# Mutating a nanobody against a DUF1904 protein

The target was a DUF1904 domain-containing protein from Pseudobdellovibrionaceae, possibly one domain of a longer chain. Its site combined helical residues with several loops and both ends of the chain shown.

Target sequence: MPHIRIRSLSDSAVQDLSASLPTELAKILNTPEDNFTIEKIATTFYRHGKSLPDGEGDPMIEFLWFDRGSEIRDAAAKKVTDLVRQHTTSEYIAVVFANLPPDHYYENGVKF

Starting binder, a 112-residue nanobody: EVQLVESGGGLVQAGGSLRLSCVASGIKLSRYEVAWYRQPPGNERDWVATIYRTKLYYADSVKGRFTVSRDNAKNTLYLQMNSLEPEDTATYYCWDYVRNIWGQGTLVTVSS

In silico complex, binder last:
């Protein structure tokens, strides 16, 4: 953790971000790069009766993570926005944080 | 009621050794990520060493001199500090990544 979900970017953009996001975010979170998992979620957005096929909506980046406080969250949001800006012409990039309760995370059936 | 408590600090001559302990109570120490940080007098907190799952990471300034370990049965994180230098003088803190909680610290003073 963090687990990062990316909507409305191309496969190649997510591939590039999968190299840069862990490197830059590990510095901000003070944790190894191995801590980051990234997935692309193929998404069709709908706006005012029109479909926006995968890759054509505004980018949305969602963190599933353990709460780090507002200072680290703000720094992470800015860094993600700066990196994603390099892969889109959209006016808007959304970054969303969903906090996990610490005792709700398990690996191989073991609470972490 | 959840806390981390460091101990084992003290005054030691340069070239000496100390072993720090961090005992968790009210929770099990995270198997995911636990770390040691230090705050030199009048300076910011610096990273020292991390256990991330089964991997060990060290700051360059302590590699080869410090060893981080844990005993899950005792719910304790350790820092073995060898070949101590005056620049190692600091308050040492343990940190649980998942819960984002810190101990109160233990002072290490290395005299020349």
């Amino acid at each position: 953790m963090p687990h990062i979900r990316i909507r409305s970017l191309s496969d190649s953009a997510v591939q590039d971000l999968s190299a840069s996001l862990p490197t830059e975010l590990a510095k901000i979170l003070n944790t190894p790069e191995d801590n980051f998992t990234i997935e692309k979620i193929a998404t069709t957005f709908y706006r005012h009766g029109k479909s926006l096929p995968d890759g054509e909506g505004d980018p949305m980046i969602e963190f599933l993570w353990f709460d780090r406080g507002s200072e680290i969250r703000d720094a992470a949001a800015k860094k993600v926005t700066d990196l994603v800006r390099q892969h889109t012409t959209s006016e808007y990039i959304a970054v969303v944080f969903a906090n996990l309760p610490p005792d709700h995370y398990y690996e191989n059936g073991v609470k972490f | 009621e959840v806390q981390l408590v460091e101990s084992g600090g003290g005054l030691v001559q340069a070239g000496g050794s100390l072993r720090l302990s961090c005992v968790a109570s009210g929770i099990k120490l995270s198997r995911y990520e636990v770390a040691w940080y230090r705050q030199p007098p009048g300076n910011e907190r610096d990273w020292v060493a991390t256990i991330y799952r089964t991997k060990l990471y060290y700051a360059d300034s302590v590699k080869g001199r410090f060893t981080v370990s844990r005993d899950n049965a005792k719910n304790t994180l350790y820092l073995q500090m060898n070949s101590l230098e005056p620049e190692d003088t600091a308050t040492y803190y343990c940190w649980d990544y998942v819960r984002n909680i810190w101990g109160q610290g233990t002072l290490v003073t290395v005299s020349s």

Every structure and binding outcome here was computed, and none was measured. Numbering runs sequentially along each chain, without an antibody scheme. Each trial mutated the parent, meaning the best design so far. Residues belong to the binder unless marked as the target's.

## Trial 1: Y32->F, V98->P, R99->Y

Applied to the parent, these mutations were predicted to disfavor binding. Y32 in CDR1 had hydrogen-bonded to the target's M1 backbone and N35, which phenylalanine's side chain cannot do. In CDR3, V98 and R99 had rested against target P102. The variant had no reliable pose, so its contacts could not be read.

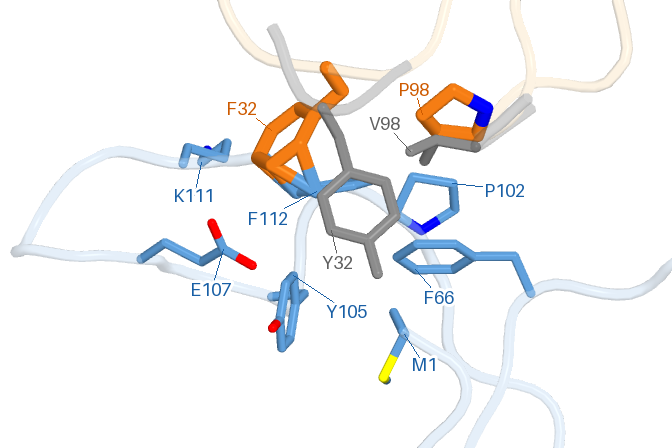
Y32->F and V98->P near target M1, F66 and P102, with old side chains gray, new ones orange and target residues blue. In every panel, a dashed line is a polar contact in that particular model; only those that persist from model to model count as bonds in the text.

## Trial 2: K55->R, Y97->R, R99->L

This set appeared to impair predicted binding. Y97 in CDR3 had lain against target T31 and R68 and hydrogen-bonded to target M1, N35 and R68. Arginine there may have been repelled by target R68, though the placement was too uncertain to tell. K55->R in CDR2 preserved the charge facing target D34.

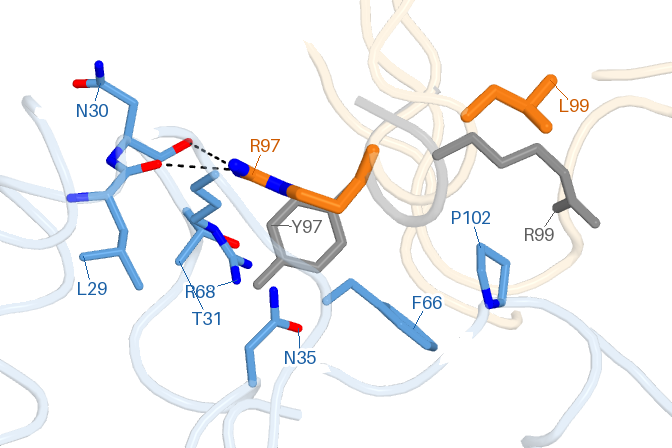
Y97->R and R99->L near target N35, R68 and P102.

## Trial 3: S30->R, Y32->K, N100->G

The computed binding verdict was that this variant had worsened. S30 and N100 had only grazed the target, whereas Y32 had nestled among target F66, Y105 and F112. Lysine plausibly suited that aromatic patch poorly, but no dependable complex emerged to show it.

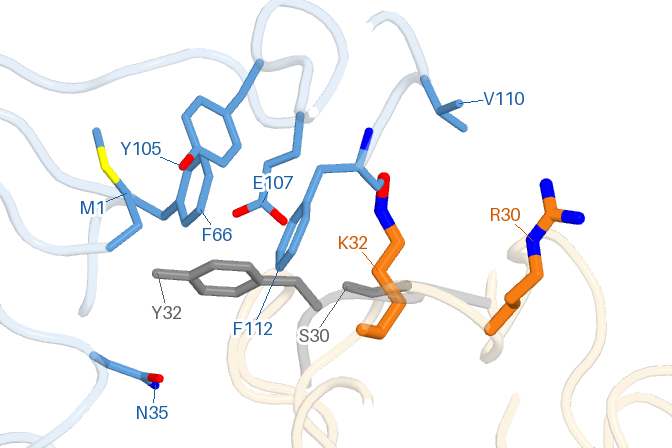
Y32->K and S30->R near target F66, Y105 and F112.

## Trial 4: R53->N, V98->E

For this variant, expected binding was on par with the parent's. In CDR2, N53 leaned on target F112 instead of forming R53's salt bridge with target E107. E98 lost valine's contact with target F66 and P102, a nonpolar surface ill suited to a carboxylate.

The pose shifted, and Y32 left target M1 and N35. Meanwhile E33 paired with target R68 and R31 hydrogen-bonded to the target's F112 backbone, perhaps offsetting the losses. The parent was retained.

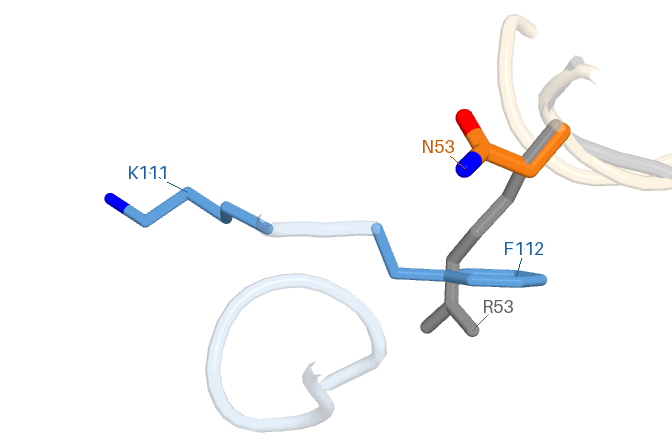
R53->N near target K111 and F112, with the old binder laid onto the new pose.

## Trial 5: Y97->F, R99->L

These mutations were predicted to disfavor binding, and the pose became uncertain. Phenylalanine kept Y97's ring but lacked its hydroxyl, so both replacements tried here may have disrupted its hydrogen bonding. However, both came with R99->L, beside target P102, which could also have been responsible.

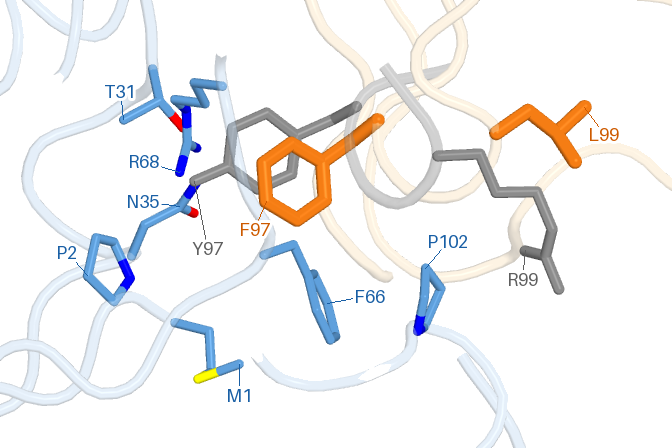
Y97->F and R99->L near target M1, N35 and P102.

## Trial 6: E33->M, W95->K

This pair appeared to weaken modelled binding. Methionine could not reproduce the hydrogen bond from E33, in CDR1, to target T31. Lysine replaced a large CDR3 ring that had brushed target L29 and N30. Without a trustworthy pose, the cause stayed open.

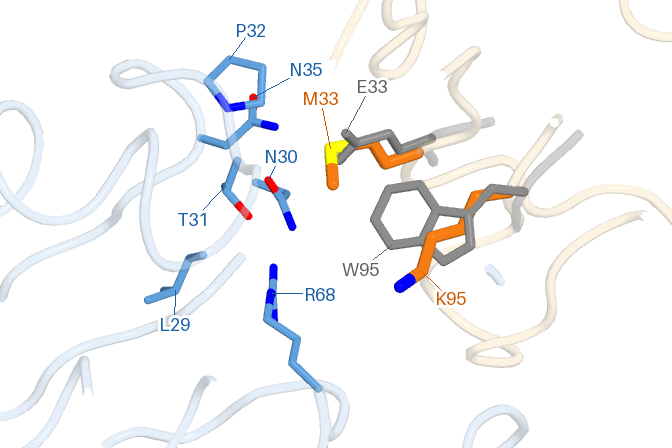
E33->M and W95->K near target L29, N30 and T31.

## Trial 7: R31->A, Y52->E, V98->Y

The predicted verdict on binding was a decline, with no clear docking. Y52 in CDR2 had covered target P32, D34 and N35, and glutamate risked repelling that aspartate. Alanine also shortened the side chain touching target F112, while tyrosine added bulk beside target F66 and P102.

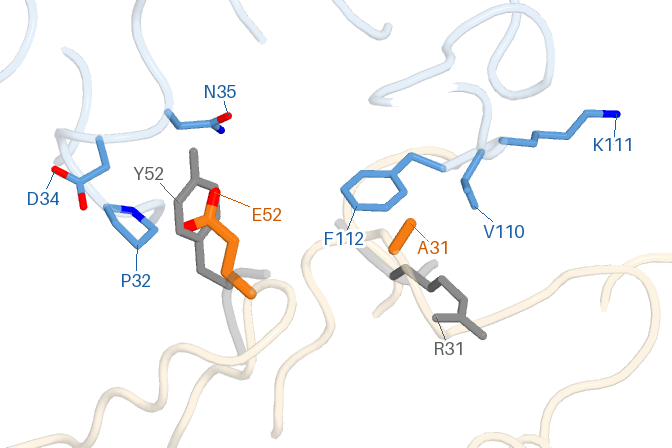
Y52->E and R31->A near target P32, D34 and F112, with the variant laid onto the earlier design's pose.

## Trial 8: S30->F, Y52->H, Y57->M

Binding was expected to be weaker than the parent's. Both CDR2 tyrosines had touched target P32 and hydrogen-bonded to target D34. Replacing them together may have loosened that grip, although the variant, which also enlarged S30, could not be placed reliably.

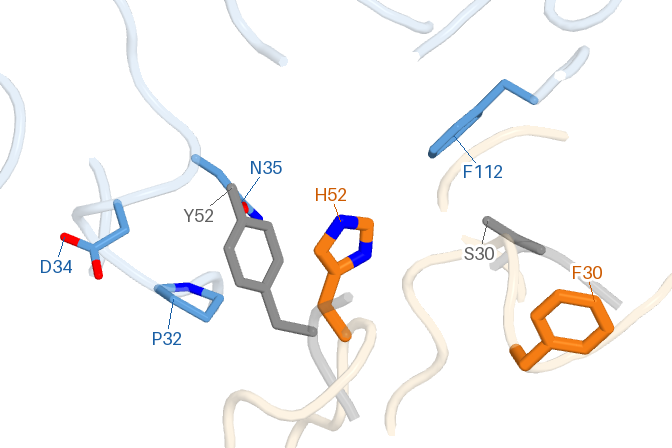
Y52->H and S30->F near target P32, D34 and F112.

## Trial 9: Y32->F, R53->H

Applied to the parent, this pair disfavored predicted binding and left the pose unresolved. Y32 lost its hydroxyl, and histidine, usually neutral, was a poor substitute for arginine opposite target E107. Trial 4 had tolerated losing that salt bridge, so it was an incomplete explanation.

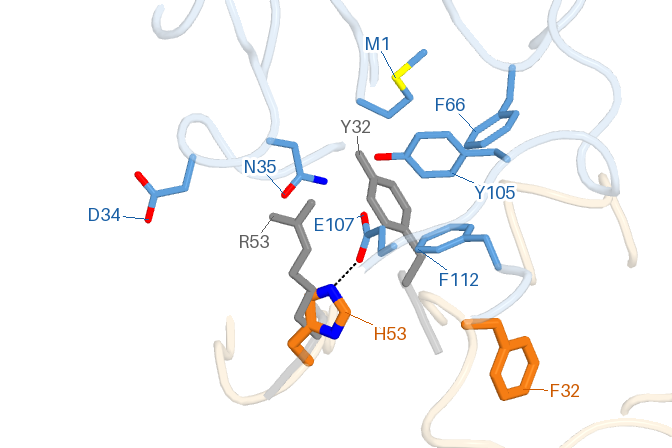
Y32->F and R53->H near target M1, N35 and E107.

## Trial 10: S30->N, R31->V, Y32->F

These CDR1 mutations, all at residues near target F112, appeared to impair computed binding. No convincing complex formed. Every variant carrying Y32->F had now fared worse, suggesting a role for the hydroxyl, though the mutation was never tested alone.

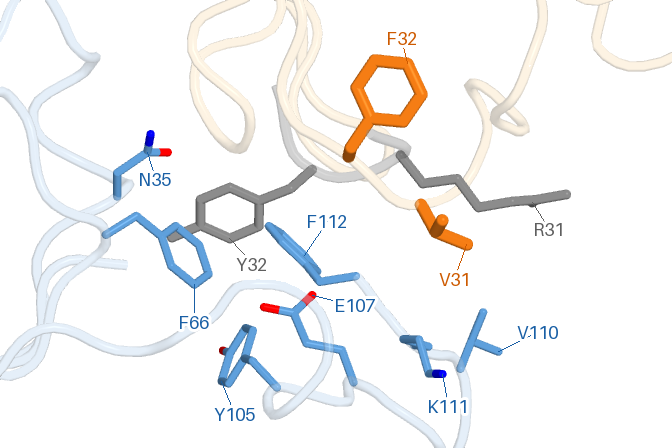
Y32->F and R31->V near target N35, F66 and F112.

## Trial 11: R31->Q, E33->F, V34->G

The predicted binding verdict was a large improvement, and this variant became the parent. F33 gave up glutamate's hydrogen bond to target T31 but lay against target T31, P32 and F112, a largely nonpolar surface suited to a ring. Q31 touched target V110 and formed a backbone-to-backbone hydrogen bond with target F112. Y32 traded its hydrogen bonds to target M1 and N35 for one to the target's E107 backbone.

Neither V34 nor G34 made steady target contact, so any effect there was probably indirect. No mutation could be credited individually.

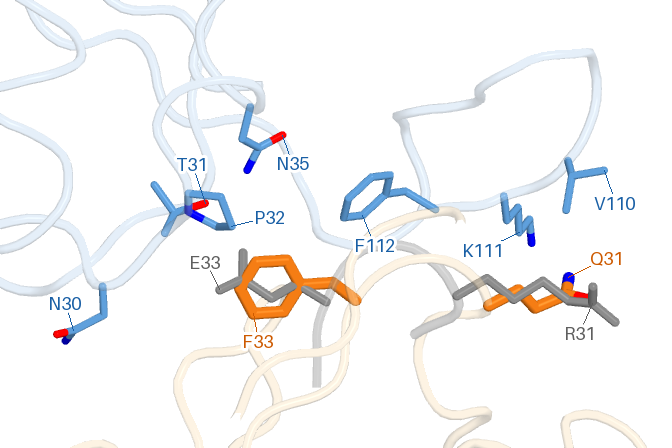
E33->F and R31->Q near target T31, P32, V110 and F112.

## Trial 12: W95->G, V98->I, N100->D

For this CDR3 variant, expected binding was far weaker than the parent's, with no credible pose. Glycine removed the ring now resting on target N30, and isoleucine enlarged the residue against target F66, P102 and F112. Aspartate might have complemented target R68, which N100 touched, but no net benefit appeared.

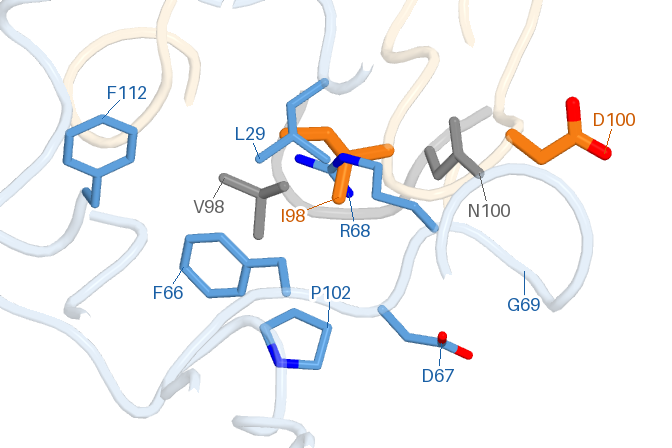
V98->I and N100->D near target F66, R68 and P102, with the variant laid onto the earlier design's pose.

## Trial 13: Y52->F, R53->L, K55->Q

These CDR2 mutations were predicted to disfavor binding strongly. They removed Y52's hydroxyl, in a parent where that residue hydrogen-bonded to target N35, and neutralized the partners of target E107 and D34. Losing both salt bridges was a plausible cause, but the pose was too uncertain to confirm it.

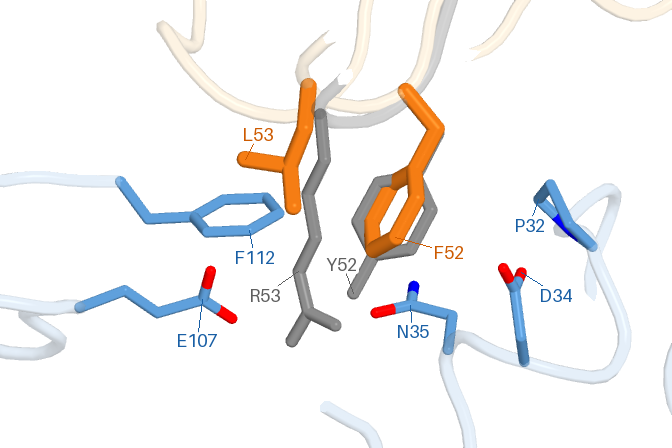
Y52->F and R53->L near target D34, N35 and E107, with the variant laid onto the earlier design's pose.

## Trial 14: Y52->F, K55->R

This pair appeared to improve predicted binding and was carried forward. F52 still contacted target P32, D34, N35 and F112, without tyrosine's hydrogen bond. R55 only skimmed target D34, losing the salt bridge, while R53 gained a hydrogen bond to that residue's backbone.

These contacts did not clearly explain the gain. They did show that Y52->F could be accommodated, pointing to the lost charges in trial 13.

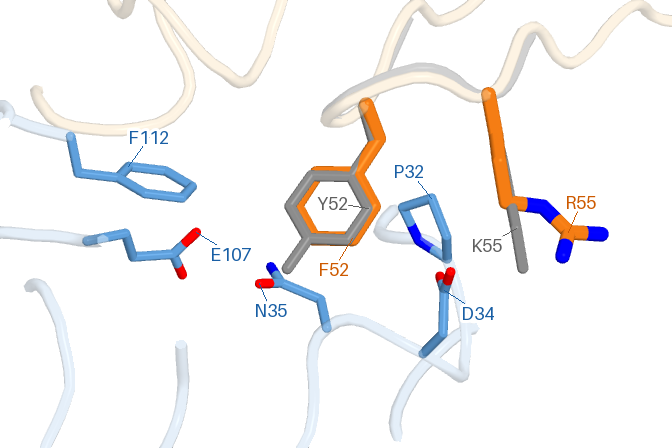
Y52->F and K55->R near target P32, D34 and N35.

## Trial 15: F52->Y, N100->Q

The computed verdict was that binding had worsened greatly, and no reliable pose remained. Tyrosine had been accommodated at position 52 before, so suspicion fell on the longer glutamine beside target R68. However, Y52 now accompanied R55, and that pairing could also have mattered.

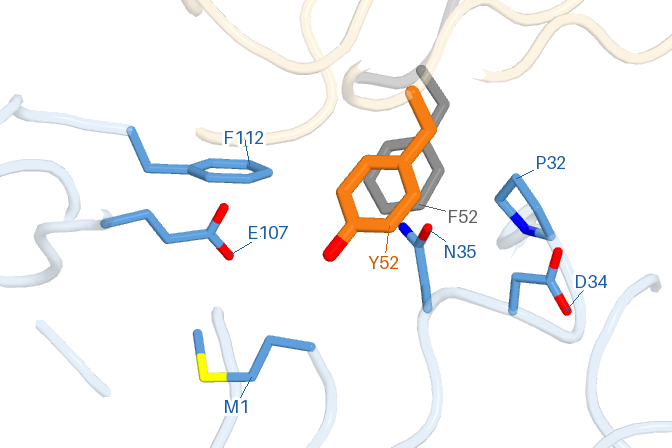
F52->Y near target P32, D34 and N35.

## Trial 16: F52->L, R55->K, V98->P

Binding was expected to be stronger than the parent's, and all three mutations were kept. L52 held on to target P32, D34 and N35 but no longer reached target F112. K55 restored the salt bridge with target D34, and R53's hydrogen bond moved from that residue's backbone to target N35.

P98 kept valine's contacts with target F66, P102 and F112 but lost a backbone hydrogen bond to target R68. Proline may have stiffened CDR3 usefully, although it had also been part of trial 1's weaker variant.

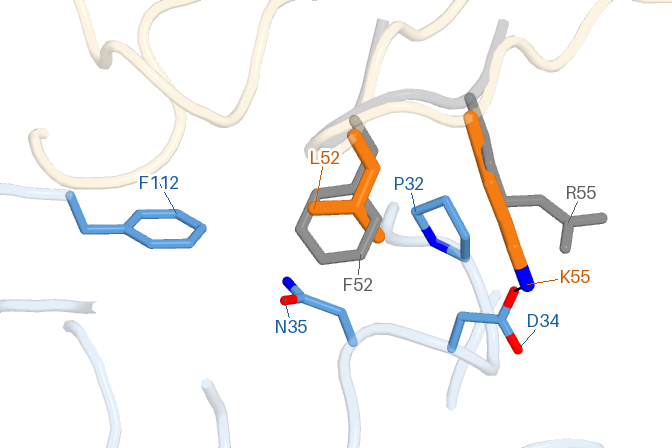
F52->L and R55->K near target P32, D34 and F112.

## The final design

Trial 16 gave the best design overall, with a confidently modelled interface and predicted binding far better than the start's. It carried R31->Q, E33->F, V34->G, Y52->L and V98->P.

Final sequence: EVQLVESGGGLVQAGGSLRLSCVASGIKLSQYFGAWYRQPPGNERDWVATILRTKLYYADSVKGRFTVSRDNAKNTLYLQMNSLEPEDTATYYCWDYPRNIWGQGTLVTVSS

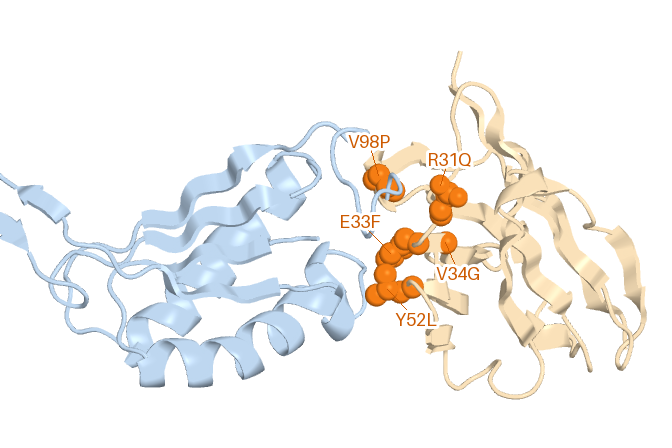
The whole final complex, with the target pale blue, the binder pale orange and side chains that differ from the start as orange spheres.

## What this target wants from a binder

The predictions favored nonpolar side chains at the center: an aromatic ring at 33 against target T31, P32 and F112, leucine or phenylalanine at 52 over target P32, and proline or valine at 98 against target F66 and P102. Q31 and G34 accompanied F33 in the largest gain.

Around that center, they favored tyrosines combining ring contact with hydrogen bonding: Y32 at target E107, Y57 at target D34, and Y97 at target M1 and N35. R53 and K55 supplied positive charge opposite target E107 and D34.

The predictions argued against neutralizing both of those charges, placing an acid at 52, or replacing Y32, Y57, W95, Y97, R99 or N100. Since mutations always came in groups, these preferences remain inferences about combinations.